The target is a bacterial cupin with this sequence: MTQPIHPVGGATFDLAAVEREMRREDAYQREGHTARTLVREPDLRIVLIVMKAGARMAEHRASETVSVHALSGHVRLRLPDKTVELPFGRLLVLEKGLRHDVEAIEESAFLLTLGWKSP

The starting binder is an antibody Fv, numbered sequentially along each chain: VH: QVQLQQSGPRLVRPSQTLSLTCAISGDSITEDYVFWSWIRQSPSRGLEWLGRTFVGSDPFNDYAVSVKSRITVNPDTSRNQFTLQLNSVTPEDTALYYCARRYNVPRGSGSYFDYWGQGTLVTVSS VL: QSALTQPASVSGSPGQSITISCTGTSSDVRIDESVSWYQQHPDKAPKVLLYEVSKRASGVSSRFSGSKSGNTASLTISGLQAEDQADYHCSSRTRRIPTVFGGGTKLTVL

Backbone model:
Amino acid sequence: MTQPIHPVGGATFDLAAVEREMRREDAYQREGHTARTLVREPDLRIVLIVMKAGARMAEHRASETVSVHALSGHVRLRLPDKTVELPFGRLLVLEKGLRHDVEAIEESAFLLTLGWKSP
Amino acid sequence: QVQLQQSGPRLVRPSQTLSLTCAISGDSITEDYVFWSWIRQSPSRGLEWLGRTFVGSDPFNDYAVSVKSRITVNPDTSRNQFTLQLNSVTPEDTALYYCARRYNVPRGSGSYFDYWGQGTLVTVSS
Amino acid sequence: QSALTQPASVSGSPGQSITISCTGTSSDVRIDESVSWYQQHPDKAPKVLLYEVSKRASGVSSRFSGSKSGNTASLTISGLQAEDQADYHCSSRTRRIPTVFGGGTKLTVL
């Protein structure tokens, strides 16, 4: 069960260290991927995901506008009308409600950042 | 059986462009889960990865920082080959150049170069 | 400067076991599960021996084994044979760089 952090005066994360820790988890070895919520606030959620090559995450709908930022490796996102390749350093923004799945072409890490506040 | 066949000039003058071609047989340049790569080898630097191309539905290239300002890797899907262009060469670019396929292990954490070209020794001198 | 440090040379006699090390050179170049090893005979391209630290590529003798501990990966060759005389290279990655190589190790069989 993930315990998100509420920032007090600013919070920092050593993402590389967190990725290494996540890759040692039994869930990662068993399922080929795992996720950790780093930040959970009413207006911001940040999730780190690691995936083995060939691993897939089941089709999702973006609950909010979300950014997908590849931190290492290469992931593929299949959208309704196109496929997007996200190698290290590439960023994809998914509009709210857009269907997608994720496949790792090589062992990868990517960061999801979600923000919401209904007008 | 996958084979990578290299071609290109073996002597290049300083400041000119080094250009090599890698022709692929037994596989498609558009195959998923692989990267098509250039690697060079010299006594002073050993094996040095230069760059890769991924040729799928949304292609991209990726280059080593040391050569990023001078390198281009160009896939040619119609001929099932890819080229290396390295601009503004100096004698320090003298090396044995390899093309190679990098295979990503399904449901694994690693990858490796499973097929290599025969190598091309390129000398950069006046 | 290689991102991975290997000894420049090692030697052994036929029938002995030898070990070649590969150590990450910084906090950003850590030995992880992506390590692979290559054998290269003179005038030939490298050939993969091991991947994911310890898994043998197809057709590779069980005399070749791999392990890691801390920030060091090791290639062990048991029952050393004359044809094992070659250069050996380790490879890994960083978060940003998909491929880095060690400096290479020349193995001499005496």

All structures and binding outcomes here are a model's predictions, and none has been measured in the laboratory.

With H: and L: marking the binder's heavy and light chains, and target residues left unprefixed, what do H:Arg102Lys and H:Pro106Asn do together? Computed binding stays about the same. H:Arg102 forms a salt bridge with Glu106 and H:Pro106 grazes Ala53, while neither replacement holds a steady contact. Nearby hydrogen bonds to Ala53 and Glu107 also disappear, and the contacts do not explain why these losses cost so little. The starting design remains the reference, the running best on which each trial is built and judged.

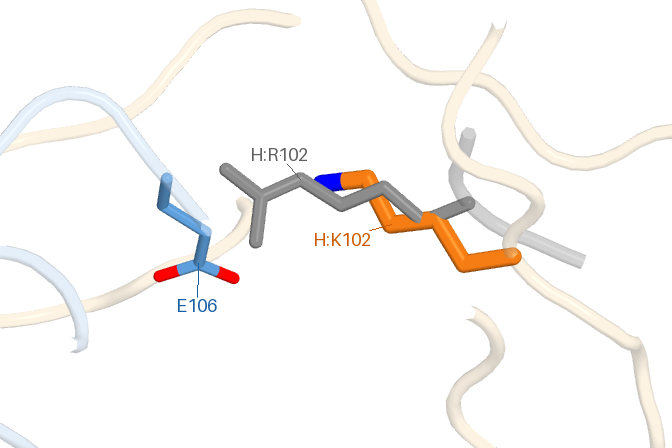
H:Arg102Lys beside Glu106, with the old side chain gray, the new one orange and the target blue. Only one of the repeated predictions is pictured each time, with dashes for its possible hydrogen bonds; only those that persist from model to model count as bonds in the text.

What happens with L:Arg96Lys? Predicted affinity holds level. Arginine and lysine both rest against the target's Phe88, which suggests that this contact does not need arginine's guanidinium group. The reference is unchanged.

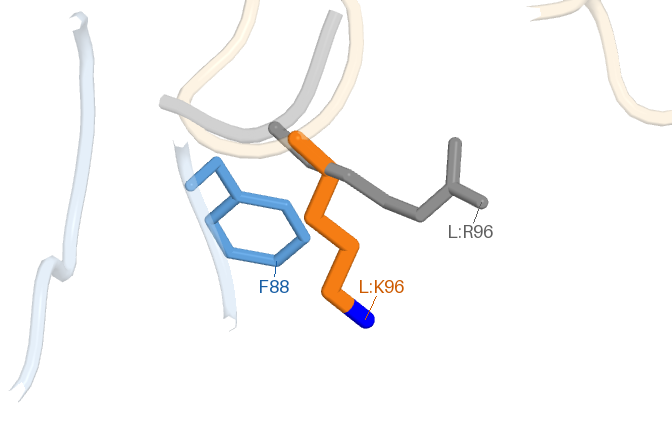
L:Arg96Lys beside the target's Phe88.

How does the binder respond to H:Asp32Ile? By the model, it is about as likely to bind as before. Aspartate makes a salt bridge with Arg76, whereas isoleucine only brushes that residue. The charge pair appears to add little, perhaps because its attraction is offset by the cost of shedding water. The swap is not kept.

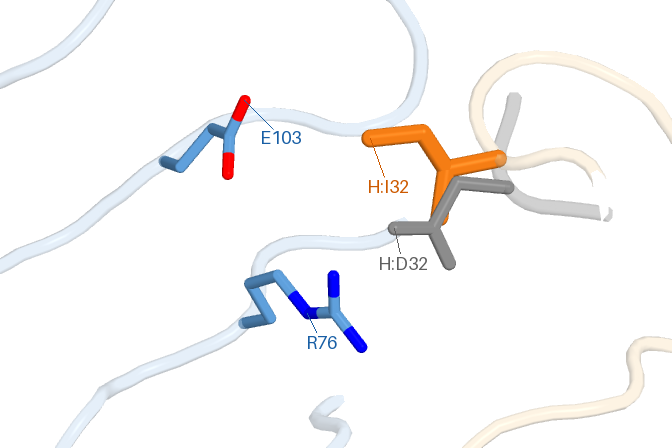
H:Asp32Ile with the target's Arg76 and Glu103.

What follows from pairing H:Pro106Arg with H:Arg107Gly? Predicted affinity rises, and this design becomes the reference. The contacts offer little explanation: proline skims Ala53, the new arginine skims Ala53 and Gly54, and H:Gly107 keeps the backbone hydrogen bond to Ala53 that H:Arg107 makes. Removing a rigid proline and adding a flexible glycine may let the third heavy-chain loop settle more comfortably, but neither swap can be credited alone.

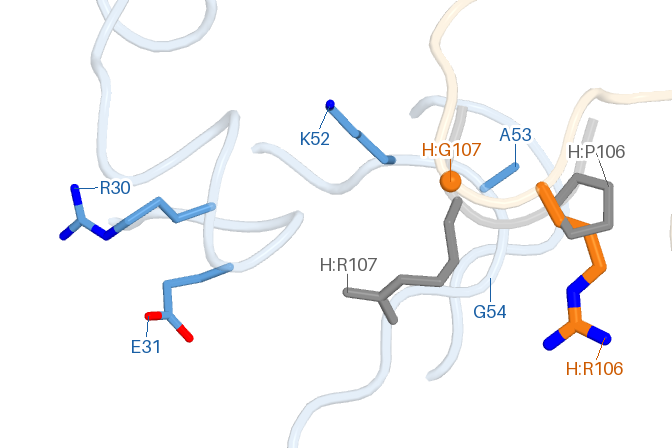
H:Pro106Arg and H:Arg107Gly with the target's Arg30, Glu31, Lys52, Ala53 and Gly54.

How do H:Phe60Arg and H:Gly108Ile fare together? Computed binding goes down sharply, and both are discarded. H:Phe60 lies against His74, Glu85 and Pro87. Arginine retains only Pro87 and brings its positive charge near Arg90. Meanwhile, H:Gly108 bonds backbone to backbone with Ala53, but isoleucine loses that bond and merely grazes Lys52. H:Asp58 also loses its hydrogen bond to the Glu85 backbone. Lost packing, charge repulsion and a disturbed loop could all contribute.

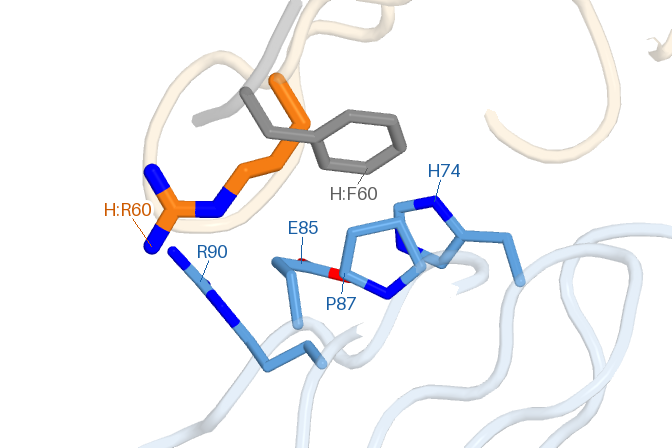
H:Phe60Arg with the target's His74, Glu85, Pro87 and Arg90.

What is the effect of H:Phe54Met? The swap is computed to be roughly neutral, so the reference stands. Phenylalanine sits against His74 and Glu85, while methionine reaches Ile105 instead. The flexible side chain seems to exchange one packing contact for another of similar value.

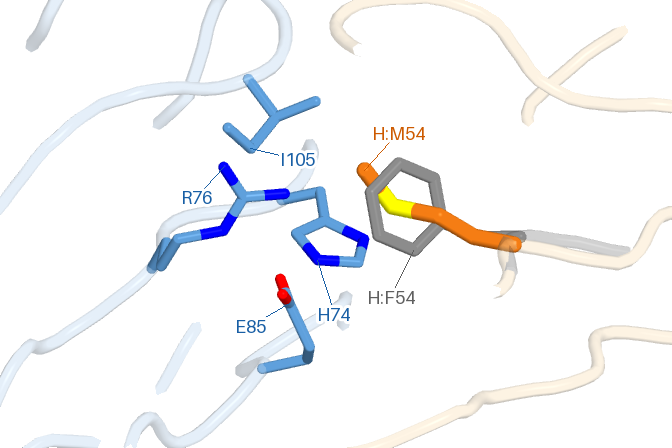
H:Phe54Met with the target's His74, Arg76, Glu85 and Ile105.

Where does a trial of H:Asn104Glu with L:Arg96His lead? The model makes this variant less likely to bind, and it is dropped. In the reference, H:Asn104 hydrogen-bonds to the Ile105 backbone and leans on Glu106. Glutamate touches Ile105 without that bond and sets a negative charge beside Glu106. Histidine keeps the contact that L:Arg96 has with Phe88 and adds a hydrogen bond to the Leu71 backbone. Repulsion between the glutamates is a plausible cause, though the trial does not separate the swaps.

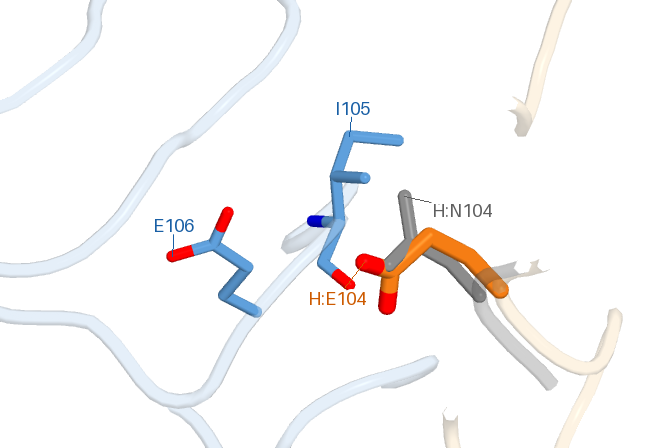
H:Asn104Glu with the target's Ile105 and Glu106, the old binder overlaid on the new pose.

What about H:Tyr33Trp combined with L:Arg96Asn? Predicted affinity falls steeply, so neither is kept. H:Tyr33 nestles against Gly54 and Ile105 and hydrogen-bonds to Glu103. Tryptophan touches all three but loses the bond, while asparagine, like the arginine it replaces, still meets Phe88. The missing hydroxyl and bulkier ring may be responsible, although the light-chain swap could share the blame.

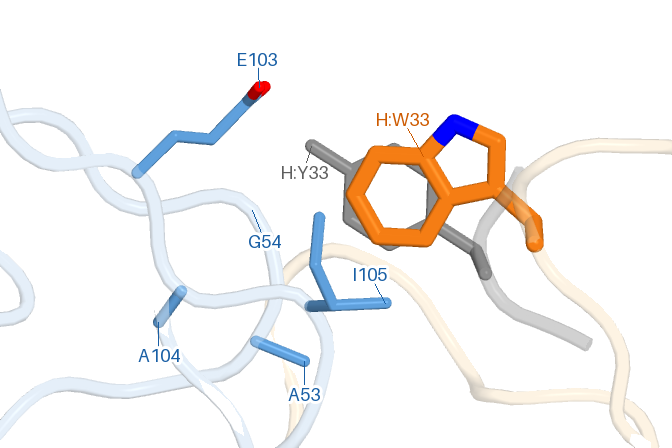
H:Tyr33Trp with the target's Ala53, Gly54, Glu103, Ala104 and Ile105.

How does L:Arg95Lys compare with the reference? It is computed to be unfavorable, and arginine stays. Both residues form a salt bridge with Glu19 on a target helix, but only arginine also presses against Ala16. Charge alone thus seems insufficient here, and arginine's longer reach and flat end probably fit the helix better.

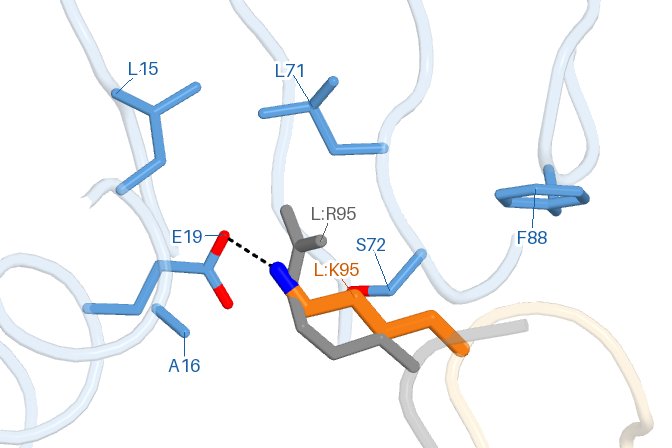
L:Arg95Lys with the target's Leu15, Ala16, Glu19, Leu71, Ser72 and Phe88.

What comes of H:Asp32Tyr together with H:Gly108Asp? The design is far less likely to bind, by the model, and is set aside. Tyrosine replaces the salt bridge to Arg76 with a hydrogen bond and packing. H:Asp108 loses glycine's backbone bond to Ala53 and only brushes Lys52 and Ala53, and the same loop loses its salt bridge to Glu106 and its bond to Ile105. Both trials that replace H:Gly108 fare badly, suggesting that the loop needs glycine's small size or backbone freedom, but each includes a second swap.

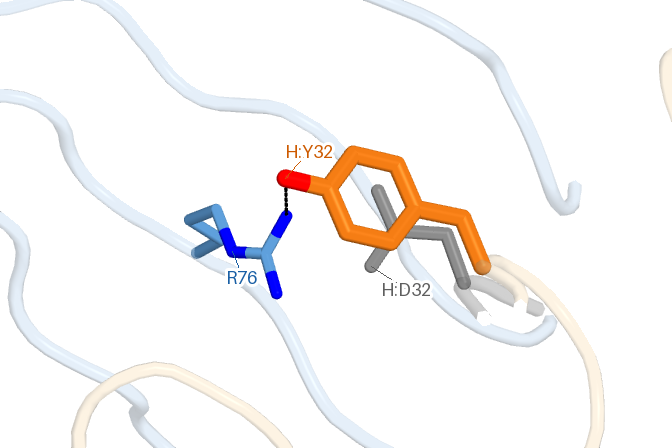
H:Asp32Tyr beside the target's Arg76.

What does H:Tyr33Ile do on its own? Computed binding goes down, so tyrosine is retained. The short, branched isoleucine makes no lasting contact with the target, giving up both the packing on Gly54 and Ile105 and the hydrogen bond to Glu103. This single swap shows that the tyrosine matters to the prediction, probably through both its ring and its hydroxyl.

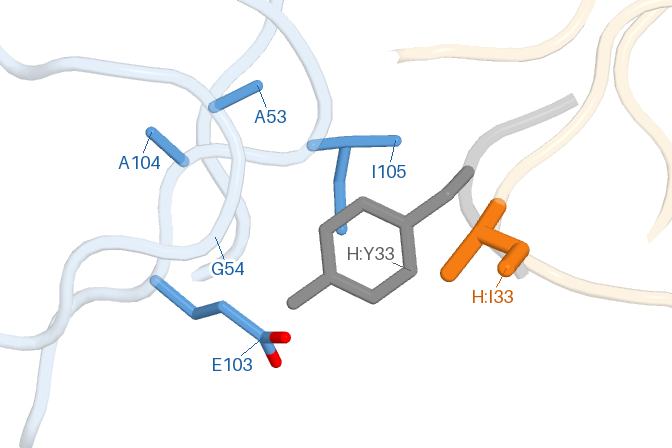
H:Tyr33Ile with the target's Ala53, Gly54, Glu103, Ala104 and Ile105.

What happens when L:Arg96Glu reverses a charge? Predicted affinity is essentially unchanged, and the reference stays. Glutamate lies against Phe88, as does every other residue tried here. The contact seems to depend on some side chain being present, with little regard for its charge.

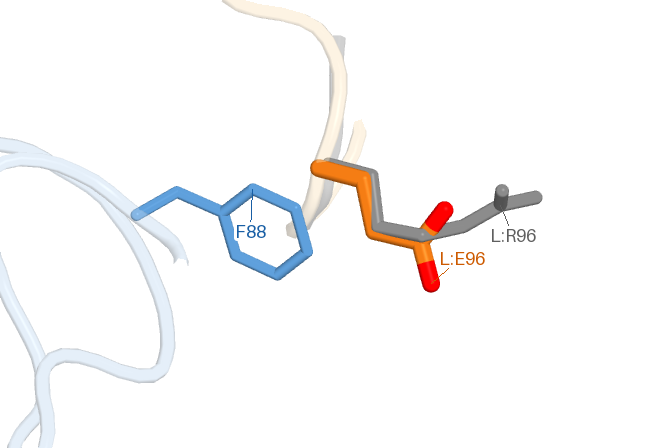
L:Arg96Glu beside the target's Phe88.

How does H:Asn104Val turn out? Computed binding goes up, and the swap joins the reference. Valine gives up asparagine's hydrogen bond to the Ile105 backbone but still rests on Glu106, and H:Tyr33 gains a hydrogen bond to the Ala104 backbone. A compact, uncharged side chain may fit here with less cost in shedding water, while avoiding the repulsion suspected for glutamate.

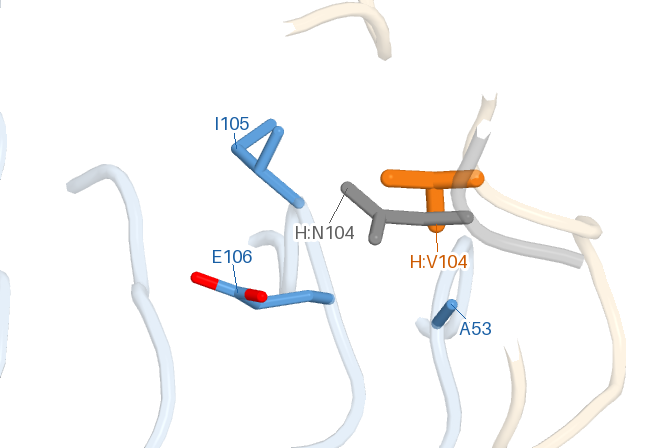
H:Asn104Val with the target's Ala53, Ile105 and Glu106.

What results from H:Phe35Tyr? The swap is computed to be favorable and is carried into the reference. Tyrosine preserves phenylalanine's packing against His74 and Glu106 and adds a hydrogen bond to His74. Elsewhere, H:Arg106 settles onto Gly54. The likely benefit is a new polar contact that sacrifices none of the ring's packing.

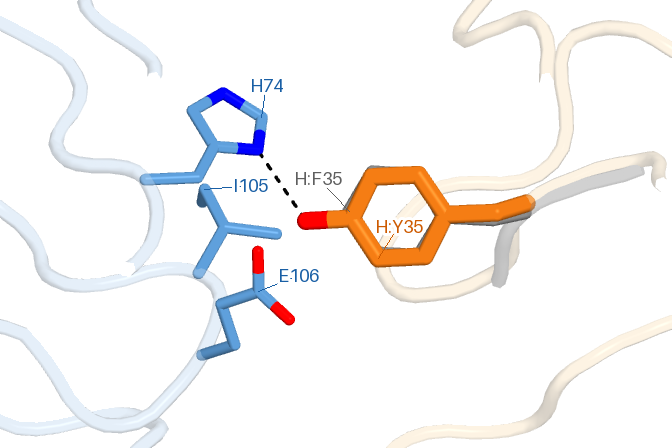
H:Phe35Tyr with the target's His74, Ile105 and Glu106.

And what does H:Phe54Tyr do? Computed binding hardly moves, so the swap is not adopted. The ring still lies on His74 and Glu85 and now hydrogen-bonds to Arg76, while H:Arg106 loses its packing on Gly54. These changes may cancel, or bonds to Arg76 may be worth little, as H:Asp32Ile also suggests.

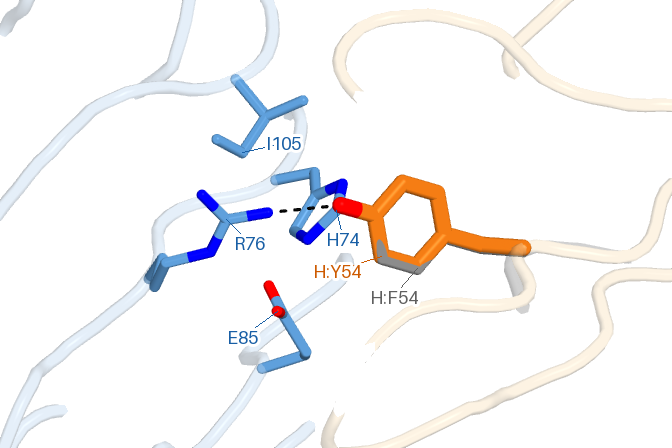
H:Phe54Tyr with the target's His74, Arg76, Glu85 and Ile105.

The best design of the series carries H:Phe35Tyr, H:Asn104Val, H:Pro106Arg and H:Arg107Gly. Its predicted affinity is far above that of the start, and its interface is modelled with confidence. Its sequence is: VH: QVQLQQSGPRLVRPSQTLSLTCAISGDSITEDYVYWSWIRQSPSRGLEWLGRTFVGSDPFNDYAVSVKSRITVNPDTSRNQFTLQLNSVTPEDTALYYCARRYVVRGGSGSYFDYWGQGTLVTVSS VL: QSALTQPASVSGSPGQSITISCTGTSSDVRIDESVSWYQQHPDKAPKVLLYEVSKRASGVSSRFSGSKSGNTASLTISGLQAEDQADYHCSSRTRRIPTVFGGGTKLTVL

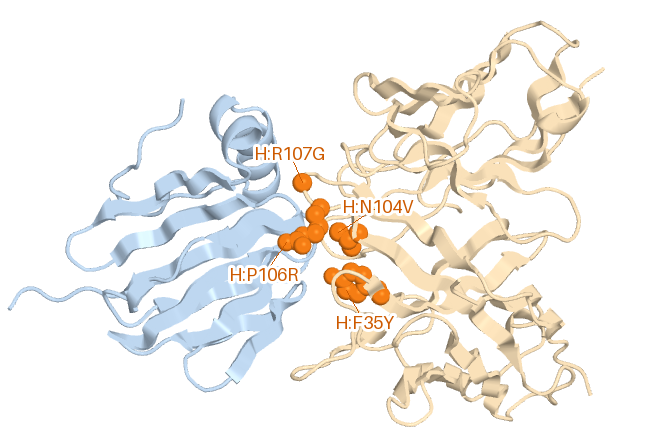
The final complex, with the target pale blue, the binder pale orange and the side chains that differ from the start as orange spheres.

Against this target, the predictions favor tyrosines that both pack and hydrogen-bond: H:Tyr33 by Gly54, Glu103 and Ile105, and H:Tyr35 on His74. They also favor a compact, neutral H:Val104 against Glu106, and L:Arg95 spanning Ala16 and Glu19. Paired swaps point, less certainly, to an aromatic H:Phe60 over His74, Glu85 and Pro87, and to H:Arg106 followed by two glycines whose backbones bond to Ala53. There is more latitude at H:Asp32, H:Phe54 and L:Arg96. The changes to avoid are isoleucine at H:33 and lysine at L:95 and, on the evidence of paired swaps only, tryptophan at H:33, a side chain at H:108, a negative charge beside Glu106 and a positive one beside Arg90.